# Tuning a minibinder against a THUMP domain-containing protein

The target is a THUMP domain-containing protein from Thermoproteota, or possibly one domain of it: MSFNLIITCEPGRENIDWVFSQINSCIGTSYVIVRIRSSLILLAVSNPYEVWYNLKKCLYNKDTPIQRVIPVDEIVDPILDRVSRKAQEYALNRIPRDATYRVTLHGRLYSIDSSGRLVKISSMDAIKAIAEGIDRKVNLKNPDWVVYIRVVPYRRWSYVAAIGVAKAIVYKNIRVGEAVEPL

The starting design is a 66-residue minibinder: MKLTKEEVKKLIKEYPDLSREAYNNFILDKTGEYIEFYEGLAEKILELSEKDFEEFQTYLYFFLGL

Predicted complex (target, then binder):
């Protein structure tokens, strides 16, 4: 039921069909479609980092409607405290003490005020709060690792924050077909 | 703290990934919309009103660590 891979693509049904044709050609059909919403595809796969690598390699320098392939380690409610706790757990567990990192946020997080109401929080404030609990050196321009957070619609009336922590190349904000350096 | 349009153009060319992230978050905070790959990103940034361009520079400073 939960997903561990996000694929985004150019809009339109023809592009969705093209995406799945390419996925099937590159990695076969051993995935579960959790949700398709417009240009957003949520998949469950056995190894999201292996799938990311294989899709990037397969589609290198090819025409593709796929924009991003994003491995996900965990999903939580898009509440700053919940996101911060999980992101910090994965970061401290995975990022070597001598490595650098940065936080990347795609989407809106909320905090809960003293009366229990959801309050929007700016992207800069959210990133600062998440980073405060990660005792690792920050390098914004050339990090070794990225703590990636992406808020996506998950069910009819809800959003989730998808969290991933990996080496920077995994989450680099470029289109799949534009990378010239496969792993 | 204050960048010229030419300086911003150079930063976009040198750090396209981070400049896009800065712009995307600026637009997200301002409008609530998030488009990952804006077509003609440099042109969209340079076409901002003077007020919006000044505000965007705070995002550029934050995301690039200037």
């Amino acid at each position: 039921m939960s997903f561990n891979l996000i694929i985004t693509c150019e809009p339109g049904r023809e592009n969705i069909d093209w995406v799945f044709s390419q996925i099937n050609s590159c990695i076969g059909t051993s995935y579960v479609i959790v949700r398709i919403r417009s240009s957003l595809i949520l998949l469950a796969v056995s190894n999201p980092y292996e799938v990311w690598y294989n899709l990037k390699k397969c589609l290198y320098n090819k025409d593709t409607p796929i924009q991003r392939v994003i491995p996900v380690d965990e999903i939580v409610d898009p509440i700053l405290d919940r996101v911060s706790r999980k992101a910090q757990e994965y970061a401290l567990n995975r990022i070597p003490r001598d490595a650098t990192y940065r936080v990347t946020l795609h989407g809106r997080l909320y905090s809960i005020d003293s009366s229990g109401r959801l309050v929007k929080i700016s992207s800069m404030d959210a990133i600062k709060a998440i980073a405060e609990g990660i005792d690792r050196k920050v390098n914004l321009k050339n990090p070794d690792w990225v703590v990636y957070i992406r808020v996506v619609p998950y069910r009819r009336w809800s959003y989730v924050a998808a969290i991933g922590v990996a080496k920077a190349i995994v989450y680099k904000n470029i289109r799949v077909g534009e990378a010239v350096e496969p792993l | 703290m204050k960048l010229t349009k030419e300086e911003v153009k150079k930063l976009i060319k040198e750090y396209p990934d981070l400049s896009r992230e800065a712009y995307n978050n600026f637009i997200l905070d301002k409008t609530g919309e998030y488009i990952e790959f804006y077509e003609g990103l440099a042109e969209k940034i340079l076409e901002l009103s003077e007020k919006d361009f000044e505000e965007f520079q705070t995002y550029l400073y934050f995301f690039l660590g200037l």

The target site spans strands bearing Gln67, Arg68 and Arg102 through His106, a helix carrying Ser123, Met124, Ile127 and Lys128, and loops containing Gly107, Arg108 and Lys141. All structures and outcomes here come from computation, not from measurement.

Mutations are always in the binder. Each design is built on and compared with the best so far, called the working design.

## Design 1: p.Asp17Glu + p.Phe37Pro + p.Phe63Tyr

Asp17, in helix 2, has no steady target contact. Phe37, in a loop, rests on target Gln67, and Phe63, in helix 4, on target Ile127. The combination ranks worse and is dropped.

Glu17 gains a salt bridge to target Arg68 and Tyr63 stays on Ile127, but Pro37 finds no steady partner. The lost packing may matter, though no single mutation can be blamed.

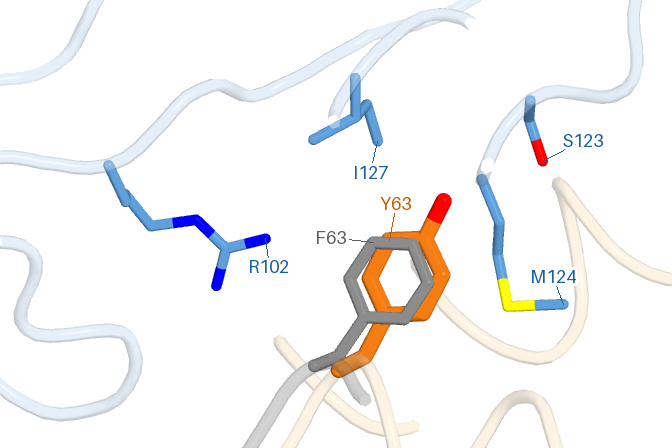
p.Phe63Tyr, with the old side chain gray, the new one orange, and target Arg102, Ser123, Met124 and Ile127 blue. These views use one predicted model apiece and draw its polar contacts as dashes; some don't hold up in repeat predictions, and the text doesn't count them.

## Design 2: p.Phe37Glu

An acid replaces the ring lying against target Gln67. This underperforms in silico, so Phe37 stays. Glu37 still meets Gln67, but a flexible, charged side chain may offer a poorer packing surface than a ring.

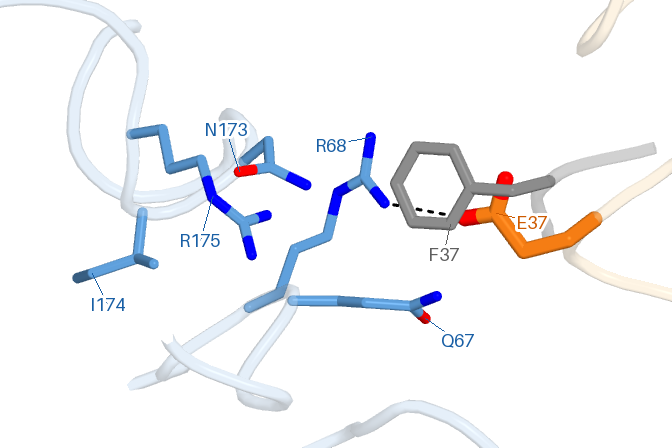
p.Phe37Glu with target Gln67, Arg68 and Asn173 through Arg175.

## Design 3: p.Leu41Pro

Leu41 sits in a loop, without steady target contact. Proline here is predicted to improve binding and enters the working design.

Pro41 has no steady partner either, but the interface shifts. Binder Asp17 gains a salt bridge to target Arg68, and binder Asn25 a hydrogen bond to the target's Leu105 backbone. Meanwhile, binder Arg20 approaches the like-charged Arg68, and binder Tyr34, Glu36 and Phe37 leave target His106, Arg150 and Gln67, respectively. Proline restricts the backbone, so it may act by reshaping the loop.

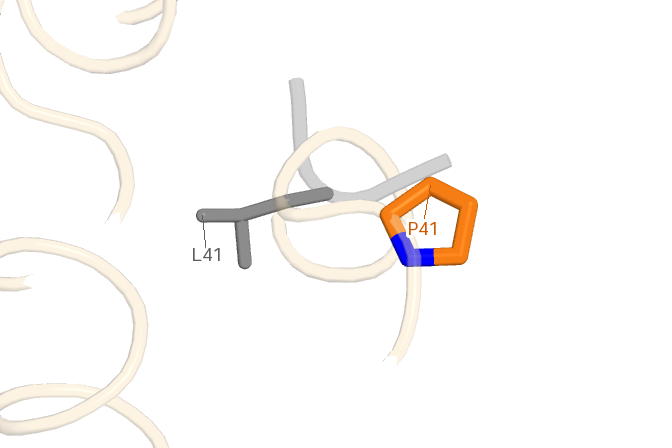
p.Leu41Pro, with no target residue near enough to draw.

## Design 4: p.Asp17Glu

Asp17, now paired with target Arg68, is lengthened by one carbon. The result ranks worse and is set aside. Glu17 makes the same salt bridge, so the contacts do not explain the difference.

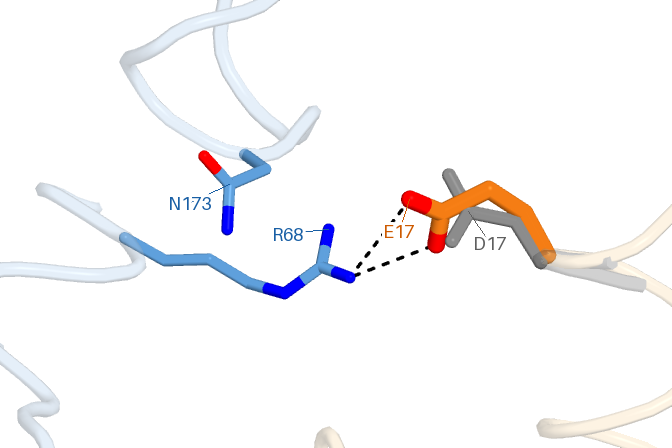
p.Asp17Glu beside target Arg68 and Asn173.

## Design 5: p.Phe37Pro

In the working design, Phe37 leans on target His106. The proline version outperforms it in silico and is carried forward.

Pro37 nestles against target His106 and Arg150, although binder Glu36 loses a hydrogen bond to target Ser38. A compact, rigid ring may suit the loop once Pro41 is present. In Design 1, with different companions, Pro37 makes no steady contact.

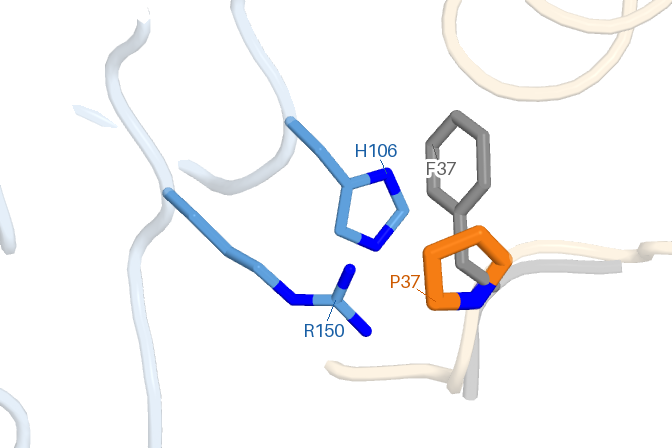
p.Phe37Pro with target His106 and Arg150.

## Design 6: p.Glu39Met

Loop residue Glu39 touches target Gln67 and forms a salt bridge with target Arg68. Methionine is predicted to impair binding and is not kept.

Met39 lies against Arg68 but cannot pair with its charge. That loss probably outweighs a new hydrogen bond from binder Glu21 to the target's Leu105 backbone.

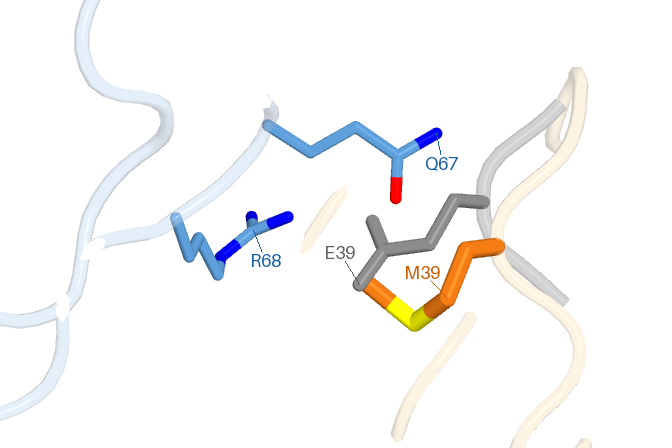
p.Glu39Met beside target Gln67 and Arg68.

## Design 7: p.Phe62Trp

Phe62, in helix 4, covers target Met124, Ile127 and Lys128. Tryptophan ranks worse, so phenylalanine remains.

Trp62 keeps Met124 and Ile127 but loses Lys128, and binder Thr58 comes off Met124. The larger ring may disturb how the helices fit together.

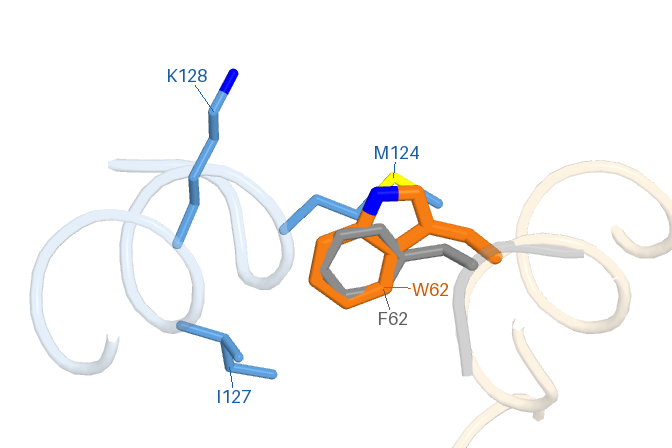
p.Phe62Trp with target Met124, Ile127 and Lys128.

## Design 8: p.Asp17Glu + p.Ser19Ile + p.Leu28Asn

All three positions lie in helix 2. Asp17 pairs with target Arg68, Ser19 has no steady target contact, and Leu28 rests on target Gly107 while its backbone hydrogen-bonds to target Arg108. The trio ranks better and becomes the working design.

Glu17 keeps the salt bridge, and Ile19 remains without a partner. Asn28 preserves leucine's contacts and adds a hydrogen bond to the Gly107 backbone, while binder Gly32 loses its backbone bond to target Lys120. An amide suits exposed backbone, making Asn28 a plausible contributor, especially as Glu17 alone ranks worse. Its effect cannot be separated from those of the other mutations, however.

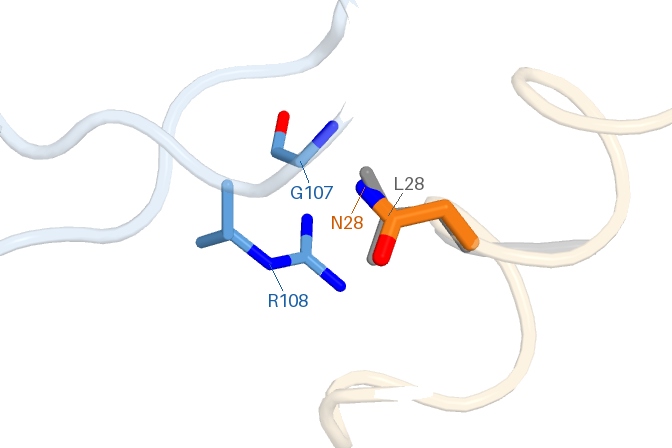
p.Leu28Asn beside target Gly107 and Arg108.

## Design 9: p.Leu18Val + p.Tyr34Gly + p.Tyr59Phe

Leu18, in helix 2, contacts target Lys141. Loop residue Tyr34 lies on target Pro153 and Tyr159, and Tyr59, in helix 4, on target Met124. Together the mutations underperform in silico and are discarded.

Val18 only grazes the target, and Gly34 has no steady contact. Phe59 holds Met124, but binder Thr58 loses it, and binder Phe62 parts from target Ile127 and Lys128. Reduced packing is a likely cause, though each mutation's share is unknown.

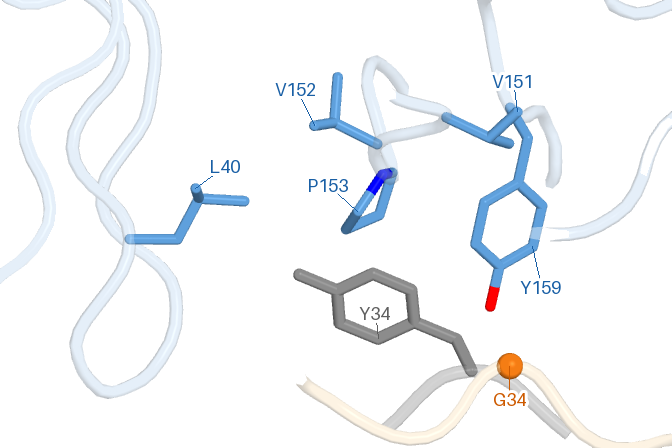
p.Tyr34Gly with target Leu40, Val151, Val152, Pro153 and Tyr159.

## Design 10: p.Gly65Tyr

Gly65, in the binder's tail, brushes target Leu140 and Lys141. With tyrosine the design ranks worse, and glycine stays.

Tyr65 makes no steady contact. Binder Leu18 gains packing with Leu140 and binder Tyr59 a hydrogen bond to target Ser123, but binder Thr58 and Phe62 lose the same contacts as in Design 9. Glycine's small size or flexibility may help neighboring helix 4 settle.

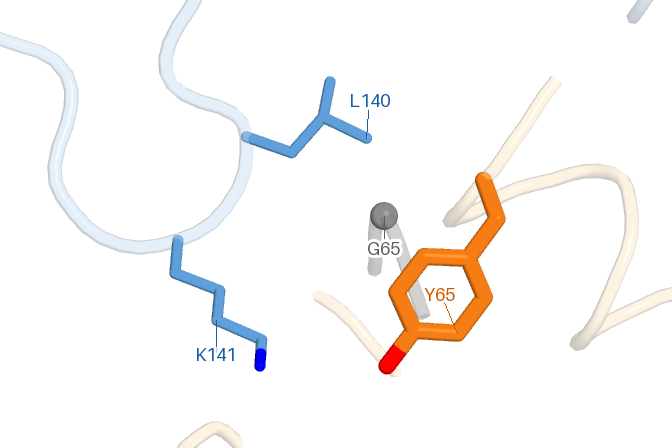
p.Gly65Tyr with target Leu140 and Lys141.

## Design 11: p.Asn28Arg

Asn28 sits against target Gly107, hydrogen-bonding to its backbone and to target Arg108. Arginine is predicted to impair binding severely and is rejected.

Arg28 contacts target His106 and Gly107 and keeps its backbone bond to Arg108, but the Gly107 hydrogen bond disappears. The binder's Thr58 and Phe62 losses also recur. A long, positive side chain probably fits poorly so near Arg108.

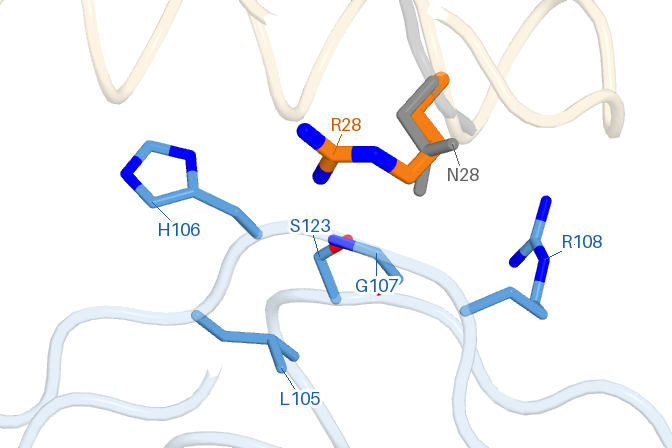
p.Asn28Arg with target Leu105 through Arg108 and Ser123.

## Design 12: p.Tyr15Asp

Tyr15, in a loop, lies along target Lys141. Aspartate ranks far worse, leaving tyrosine in place.

Asp15 hardly reaches the lysine, and binder Thr58 and Phe62 again shed contacts. Lysine has a long hydrocarbon stem as well as a charge, and a broad ring seems to serve it better here than a short acid.

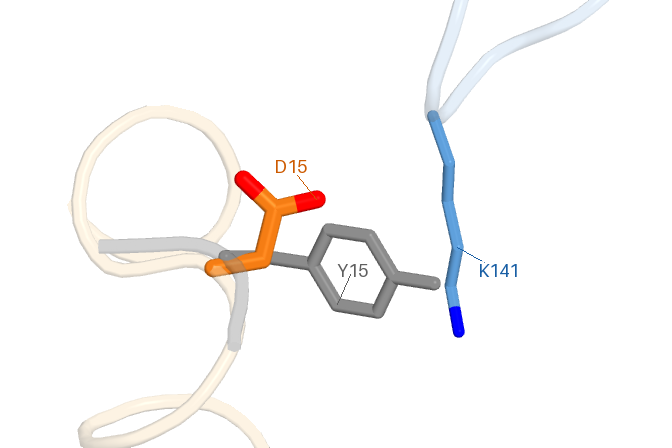
p.Tyr15Asp beside target Lys141.

## Design 13: p.Glu39Ile

Glu39 now rests against target Gln67 and Arg68, pairing with the latter's charge. Isoleucine underperforms in silico by a wide margin and is dropped.

Ile39 touches both and also reaches target Asn173, Ile174 and Arg175. Yet Arg68 loses its salt bridges to binder positions 39 and 17, and binder Asn25 its hydrogen bond to target Leu105. The added contacts apparently cannot replace charge pairing.

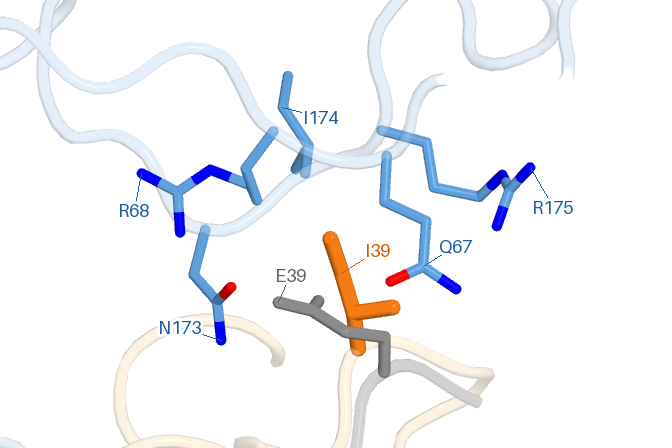
p.Glu39Ile with target Gln67, Arg68 and Asn173 through Arg175.

## Design 14: p.Glu17Ile

A branched hydrocarbon replaces the helix 2 acid that pairs with target Arg68. The design ranks far worse, so Glu17 is retained.

Ile17 merely skims target Glu181 and Pro182, and binder Phe63 loses its backbone hydrogen bond to target Arg102. The missing salt bridge, which either acid can supply, is the likeliest explanation.

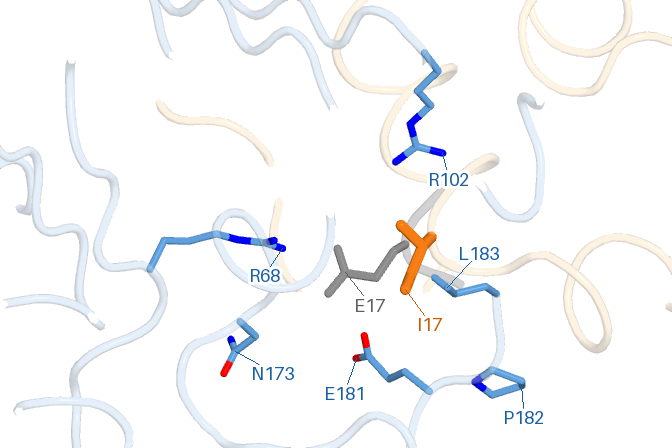
p.Glu17Ile with target Arg68, Arg102, Asn173 and Glu181 through Leu183.

## Design 15: p.Glu39Asp

The loop acid contacting target Gln67 and Arg68 is shortened by one carbon. Predicted binding is essentially unchanged, and the working design keeps Glu39.

Asp39 gives up packing against Arg68 but retains the salt bridge and the Gln67 contact. Alongside the methionine and isoleucine results, this suggests that charge matters more than length here.

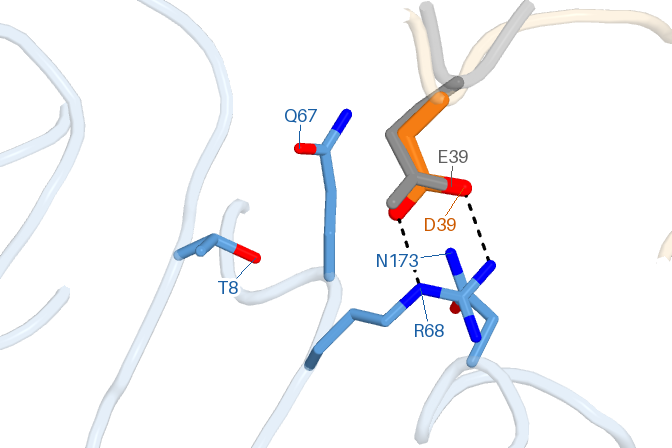
p.Glu39Asp with target Thr8, Gln67, Arg68 and Asn173.

## What the predictions favor

The best overall is Design 8, carrying p.Asp17Glu + p.Ser19Ile + p.Leu28Asn + p.Phe37Pro + p.Leu41Pro. It ranks far better than the start, and its interface is predicted with confidence.

Its sequence is: MKLTKEEVKKLIKEYPELIREAYNNFINDKTGEYIEPYEGPAEKILELSEKDFEEFQTYLYFFLGL

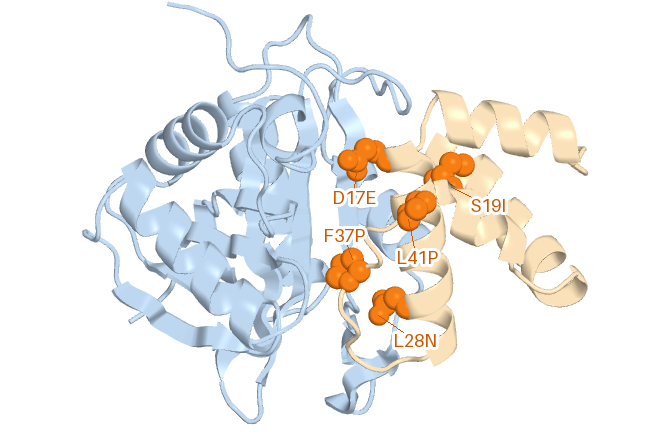
The final complex, with the target pale blue, the binder pale orange, and side chains that differ from the start as orange spheres.

The predictions favor acids at binder positions 17 and 39, both facing target Arg68. Either acid serves at 39, while aspartate beats glutamate at 17 when compared alone. Binder Glu21 and Asp29 pair with target Arg102 and Arg108, and binder Asn25 bonds to the target's Leu105 backbone, though these positions go untested. Asparagine appears well suited to binder position 28, beside the target's Gly107 backbone. In the binder's loop, proline is favored at 41 and, with that in place, at 37.

For packing, the models favor keeping binder Tyr15 on target Lys141 and binder Phe62 on the target helix, flanked by binder Thr58, Tyr59 and Phe63. Binder Leu18 and Tyr34 also look worth preserving, although they are only changed as part of a group. The changes to avoid in the binder are hydrophobic replacements for the acids at 17 and 39, arginine at 28, aspartate at 15, and extra bulk at 62 or 65.